Design review of a minibinder against a Mesorhizobium DUF2285 protein

The target is a DUF2285 domain-containing protein from Mesorhizobium, or possibly one domain of it.

Target sequence: MPEIPPYEDSPPNVDAITDYDWRHRITYLRLFDAARDGADWREAVEIIFGFDVDAHPERAKRIYDSHLARARWMSEVGYRYLVQGRFVQ

Starting binder, 91 residues: MTKEEIEKELDEFLEKLIPGIIERRKKLGLESGPTKEELKEAKDRLVEKYMKKIPDDLTDKEEAKKYLKYYKTRGLLILMGSKEEVEKALQ

The two are predicted to dock like this:
Amino acid sequence: MPEIPPYEDSPPNVDAITDYDWRHRITYLRLFDAARDGADWREAVEIIFGFDVDAHPERAKRIYDSHLARARWMSEVGYRYLVQGRFVQ
Amino acid sequence: MTKEEIEKELDEFLEKLIPGIIERRKKLGLESGPTKEELKEAKDRLVEKYMKKIPDDLTDKEEAKKYLKYYKTRGLLILMGSKEEVEKALQ
């Protein structure tokens, strides 16, 4: 049974770690793990988000792509906000 | 890159995040998070756990980079977690 916080089609696309990102840290992790394991993106969206992919396939793909991209952004760029003494303008 | 180099880089990456994670949780009003010392212990245990999952015979540099990126991301997201979420990830 999915235990997902309230979500949007896309995380806020800003150059900072947001409250949304913090709430969805486990959402991102589960999605990231599913992608690593080669899971079908449709199954990942249905299982992780509880979203009806067949009813809204374009929204489902947007949800998948944006949250997966955000998970990658966290470790590649966003981590800088967690390293003491670093700021992004 | 060797398995030992992966361990060192992963450990250093995750260690440097801990002060900022604690500060950000305070700013967000998240009261049930791990202490600084609990995060340091969790980081050590996560690194140890992840190193067991990396093949001992890793010879492909691009595959090594993929493991490092994967575990940097996993480690970061887990350390942002509640005390319960961190403990669950360590089981």

The site is mostly helical. It combines the target's hydrophobic Trp22, Leu29, Phe32, Met74, Tyr79 and Leu82 with its polar Asp19, Arg25, Asp33 and Ser75, and the binder meets it chiefly through helices 1 and 3. All structures, and the direction of every shift in binding, are computed and untested by experiment. Each mutant is built on the current lead, the best design so far, and compared with it.

1. G20P replaces a helix 1 glycine that shares a backbone hydrogen bond with target Leu82. Predicted binding is about the same, and the change is not kept. Proline rests against target Leu82 and Val83 but has no amide hydrogen to donate, so new packing may offset the lost bond.

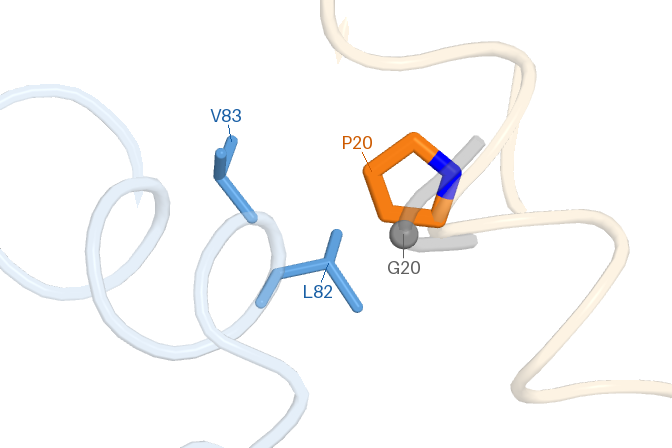
G20P beside target Leu82 and Val83, with the old side chain gray, the new one orange and target residues blue. The close-ups each come from a single predicted structure, whose polar contacts are dashed; the text goes by what most predictions agree on, which may be fewer bonds.

2. K16E reverses the charge of a helix 1 lysine lying against target Val83. Affinity is expected to hold steady, and the starting design stays. Glutamate makes the same contact, suggesting that charge matters little here.

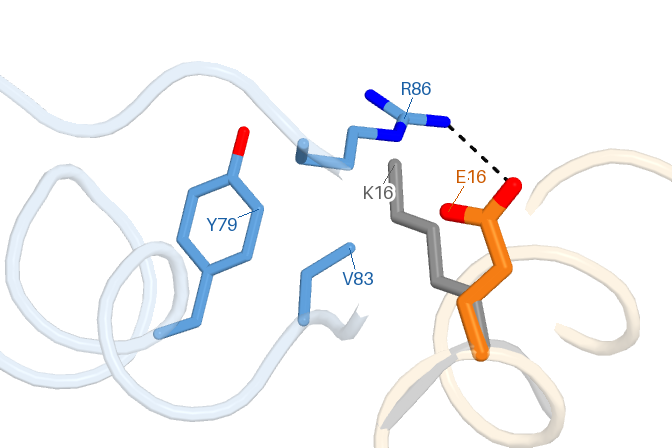
K16E with target Tyr79, Val83 and Arg86.

3. I21F+T73S+L76V alters helices 1 and 3. Ile21 touches target Trp22 and Leu82, Thr73 meets target Phe32 and hydrogen bonds to Ser75, and Leu76 covers target Met74 and Tyr79. The mutant is predicted to bind more weakly and is dropped. Phe21 finds no stable partner, Ser73 keeps the bond but leaves target Phe32, and Val76 shifts to target Leu82 and Val83. Poorer packing is a likely cause, though no single change can be blamed.

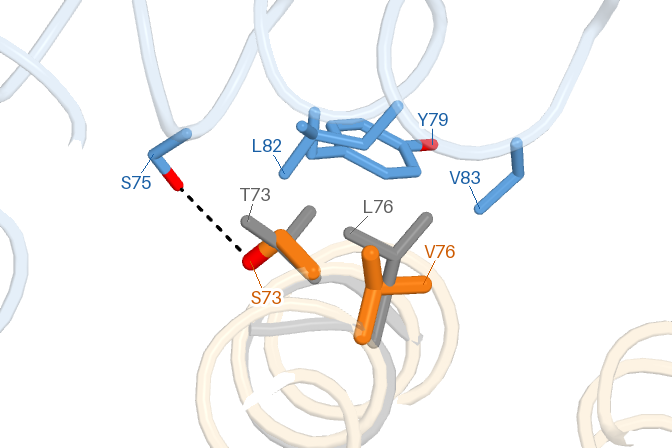
T73S and L76V with target Ser75, Tyr79, Leu82 and Val83, the old binder overlaid on the new pose.

4. L28M exchanges a helix 1 leucine that touches target Trp22. This is predicted to boost binding, and the mutant becomes the current lead. Methionine retains that contact and also reaches target Asp19, probably because its longer, flexible chain follows the surface better.

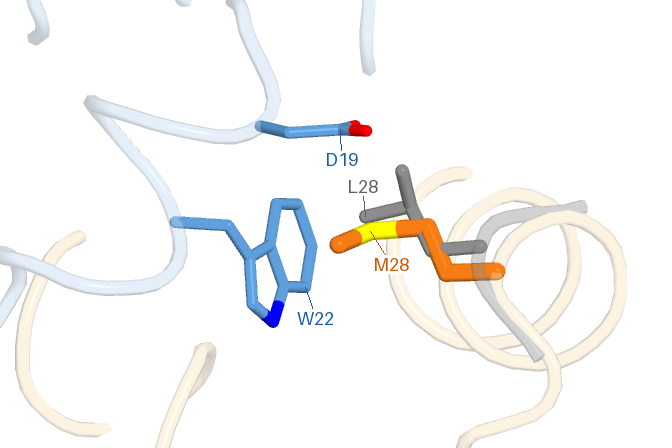
L28M with target Asp19 and Trp22.

5. L17A shortens a helix 1 leucine seated on target Tyr79 and Leu82. The predicted loss is large, so leucine stays. Alanine only grazes target Leu82 and Val83, and the binder's Arg25 ends up near the like-charged Arg25 of the target. Leucine's bulk appears to anchor the helix on this hydrophobic patch.

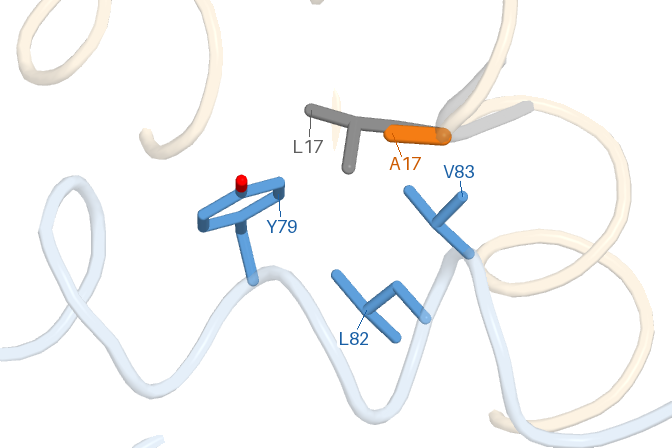
L17A with target Tyr79, Leu82 and Val83.

6. K16A+R24I+S82I changes two helix 1 residues and one in a loop. Lys16 touches target Val83, and Ser82 skims target Arg25. Arg24 lies on target Trp22, forms a salt bridge with Asp19 and bonds to the backbone of Ile17. Predicted binding is stronger, and all three changes enter the current lead. Ile24 nestles among target Trp22, Leu82, Gly85 and Phe87, while Ala16 and Ile82 make little contact. Binder Lys27 now bonds to the backbone of target Gly85, and binder Met28 reaches target Phe87. Engaging this target loop plausibly outweighs the lost polar contacts, although R24I is not tested alone.

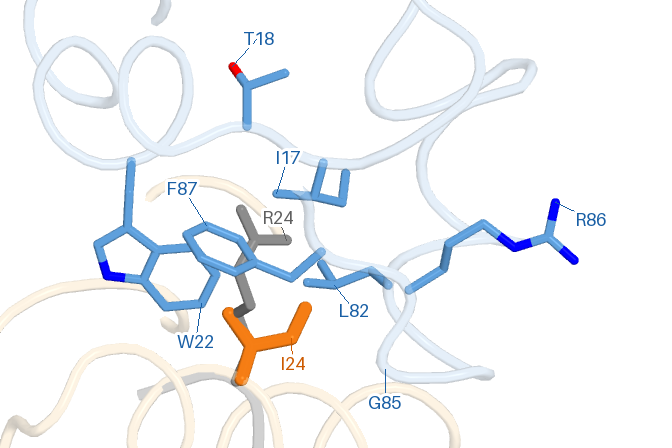
R24I with target Ile17, Trp22, Leu82, Gly85 and Phe87.

7. L17V+I78N+E85N replaces the leucine on target Tyr79 and Leu82, a helix 3 isoleucine grazing target Leu29, and a helix 4 glutamate paired with target Arg25. The set is expected to reduce affinity and is discarded. Val17 holds only target Leu82, Asn78 stays marginal, and Asn85 loses the salt bridge, which binder Glu84 takes over. Losing target Tyr79 may contribute, as with L17A.

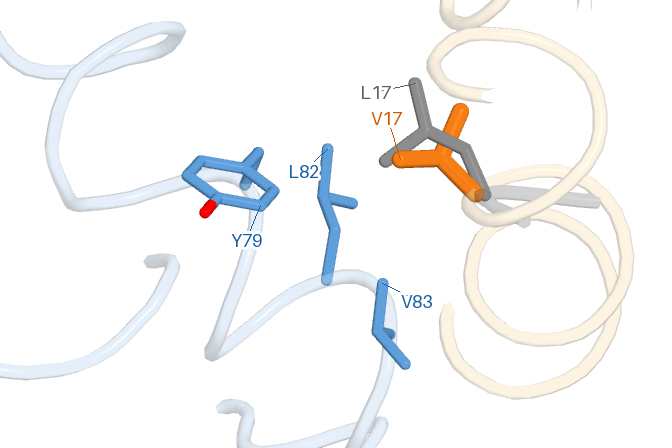
L17V with target Tyr79, Leu82 and Val83.

8. K72S+R74F+G81W alters helix 3 and the following loop. Arg74 lies on target Leu29 and forms a salt bridge with Asp33, while Lys72 and Gly81 brush target Ser75 and Arg25, respectively. Predicted binding is far weaker, and the current lead stands. The mutant cannot be placed reliably on the target, so its contacts offer no explanation. Removing the charge pair or crowding the loop could be responsible.

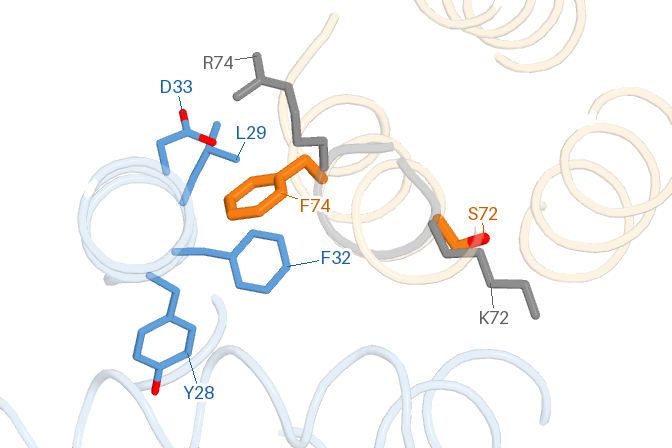
R74F and K72S overlaid on the earlier design's pose, with target Tyr28, Leu29, Phe32 and Asp33.

9. T73W enlarges the helix 3 threonine that touches target Phe32 and bonds to Ser75. It is predicted to diminish binding sharply and is rejected. Tryptophan adds target Ala71 and Met74 as neighbours but loses the hydrogen bond, and binder Phe13, Leu17 and Leu76 each give up packing. The ring probably wedges the surfaces apart.

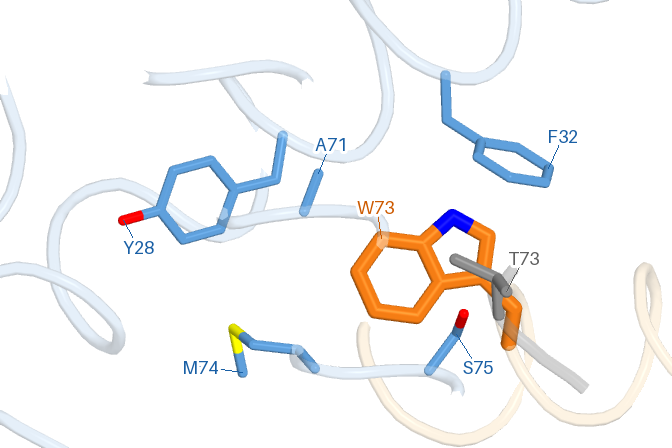
T73W with target Phe32, Ala71, Met74 and Ser75.

10. K27V swaps the helix 1 lysine that bonds to the backbone of target Gly85. The result is a predicted loss, and lysine is retained. Valine merely brushes target Gln89, and its side chain cannot donate a hydrogen bond, which likely loosens the hold on the target loop.

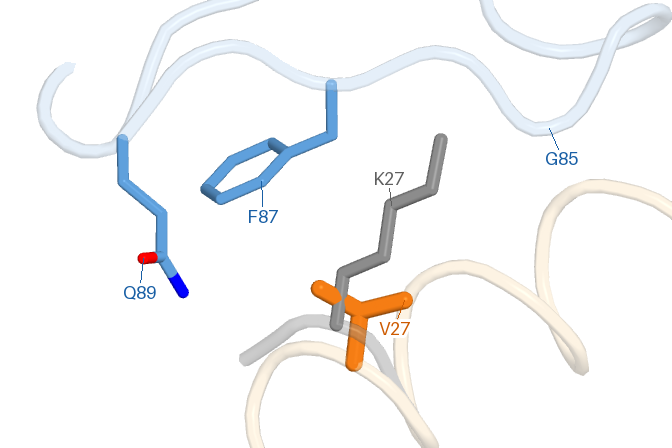
K27V with target Gly85, Phe87 and Gln89.

11. G20L+M28K+R74Y replaces a glycine now only skimming the target, the methionine on target Trp22 and Phe87, and the arginine paired with target Asp33. This mutant is predicted to bind much more weakly and goes no further. Leu20 meets target Leu82 and Val83, and Lys28 trades target Phe87 for a salt bridge with Asp19. Tyr74 covers target Leu29, Phe32 and Asp33 without a charge to offer. Both mutants with an aromatic at binder position 74 fare badly, hinting that its salt bridge matters, but neither isolates it.

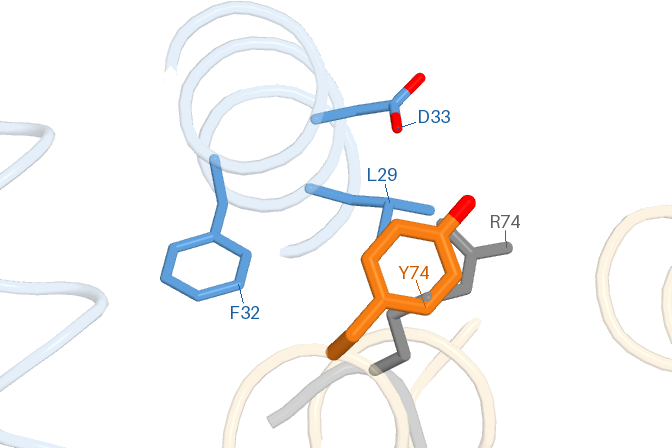
R74Y with target Leu29, Phe32 and Asp33.

12. A64G trims a helix 3 alanine that has no lasting contact with the target. Predicted binding hardly moves, and alanine stays. Glycine is likewise clear of the interface, which probably explains the indifference.

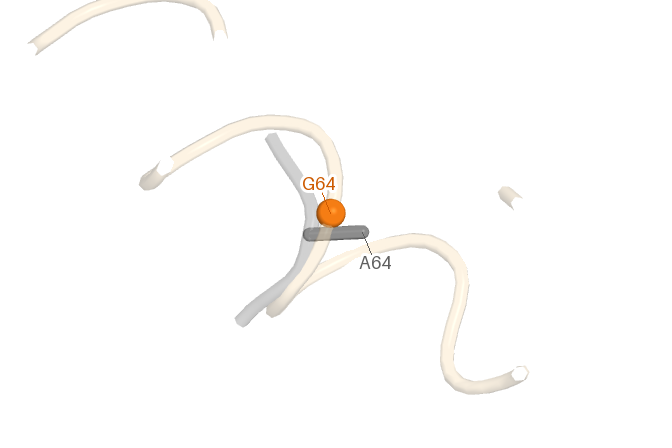
A64G, with no target residue near enough to draw.

13. V86I enlarges a helix 4 valine that lacks a stable target partner. The change is expected to enhance affinity and joins the current lead. Isoleucine has no such partner either, so the contacts do not explain the gain. Better packing within the binder is one possibility.

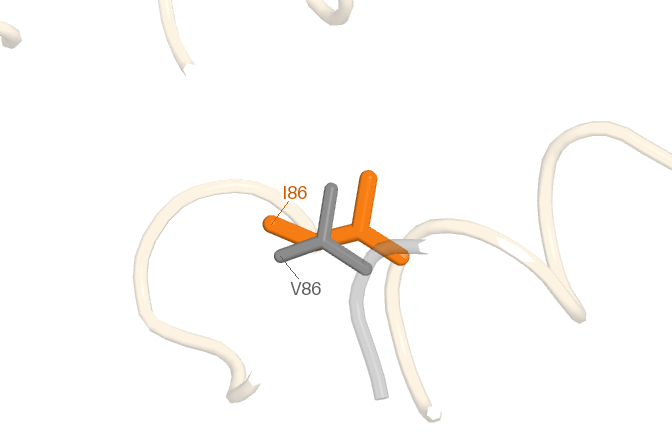
V86I, with no target residue within drawing range.

14. A16K+I24K+E84D changes an alanine grazing target Val83, the isoleucine among target Trp22, Leu82, Gly85 and Phe87, and an unengaged helix 4 glutamate. A large predicted loss follows, and none is kept. Lys16 and Asp84 remain peripheral. Lys24 pairs with target Asp19 but leaves Leu82 and Gly85, while binder Lys27 and Met28 lose their contacts with the target loop. Position 24 is the likeliest cause, with a salt bridge apparently a poor substitute for hydrophobic packing.

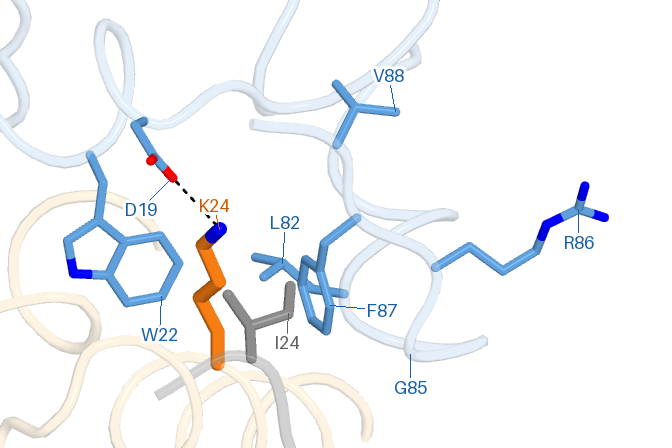
I24K with target Asp19, Trp22, Leu82, Gly85 and Phe87.

15. L76W replaces the helix 3 leucine set among target Met74, Ser75, Tyr79 and Leu82. It is expected to reduce affinity greatly, so leucine remains. Tryptophan reaches target Ile17 and Gly78, but binder Phe13, Ile21 and Ile24 each lose a contact. The extra bulk seems to disturb the seating of helix 1.

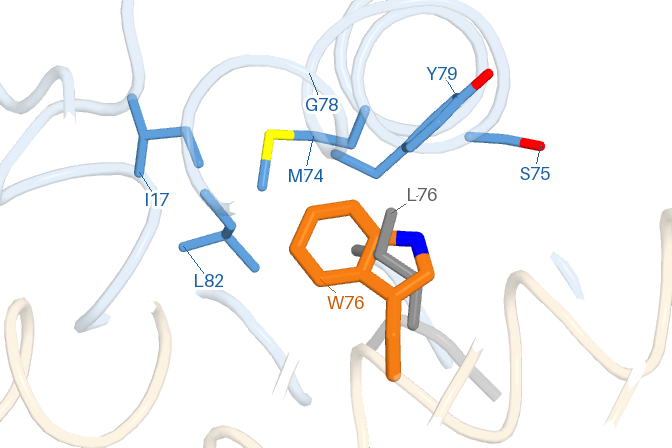
L76W with target Ile17, Met74, Gly78, Tyr79 and Leu82.

16. E23Q neutralizes a helix 1 glutamate at the fringe of target Gln84 and Gly85. Predicted binding is essentially unchanged, and the current lead is kept. Glutamine touches the same residues just as lightly, so the charge seems unimportant.

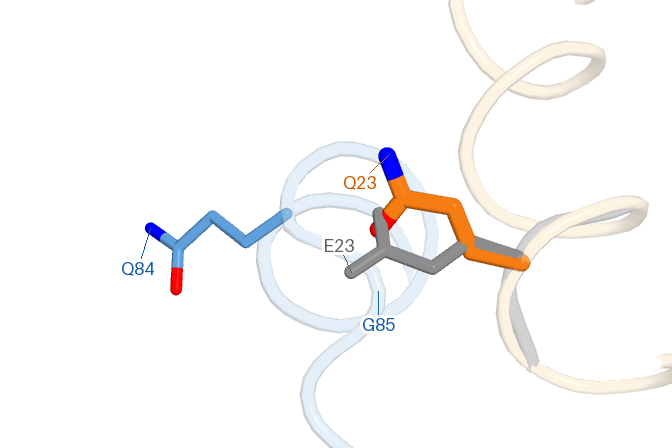
E23Q with target Gln84 and Gly85.

The best design is mutant 13, which carries K16A+R24I+L28M+S82I+V86I. It is predicted to bind far more tightly than the start, with a confidently modelled interface.

Final sequence: MTKEEIEKELDEFLEALIPGIIEIRKKMGLESGPTKEELKEAKDRLVEKYMKKIPDDLTDKEEAKKYLKYYKTRGLLILMGIKEEIEKALQ

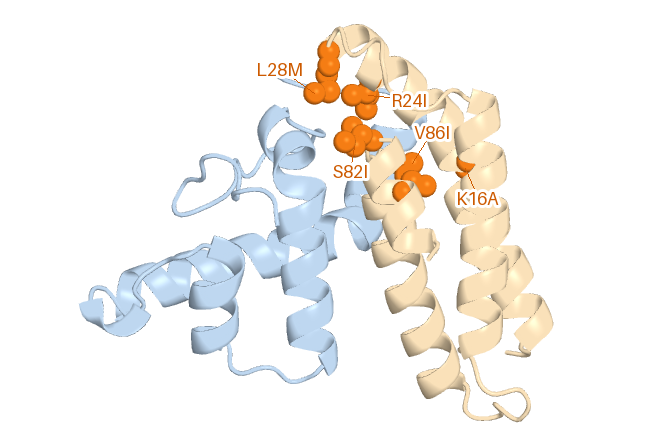
The final complex, with the target pale blue, the binder pale orange and side chains that differ from the start as orange spheres.

On binder helix 1, the predictions favor hydrophobic side chains: Phe13 and Leu17 against target Tyr79, and Ile24 and Met28 against target Trp22 and Phe87. Lys27 adds a hydrogen bond to the target's loop backbone. On helix 3, they favor a compact Thr73 bonded to target Ser75, a medium-sized Leu76, and probably a positive Arg74 opposite target Asp33. Binder Tyr70, Leu77 and Met80 also carry the interface but, like Phe13, are never varied, and binder Glu85 pairs with target Arg25.

The predictions argue against shortening binder Leu17, putting valine at 27, or forcing tryptophan into 73 or 76. Less directly, they disfavor an aromatic at 74 and trading the packing at 24 or 28 for a salt bridge with target Asp19.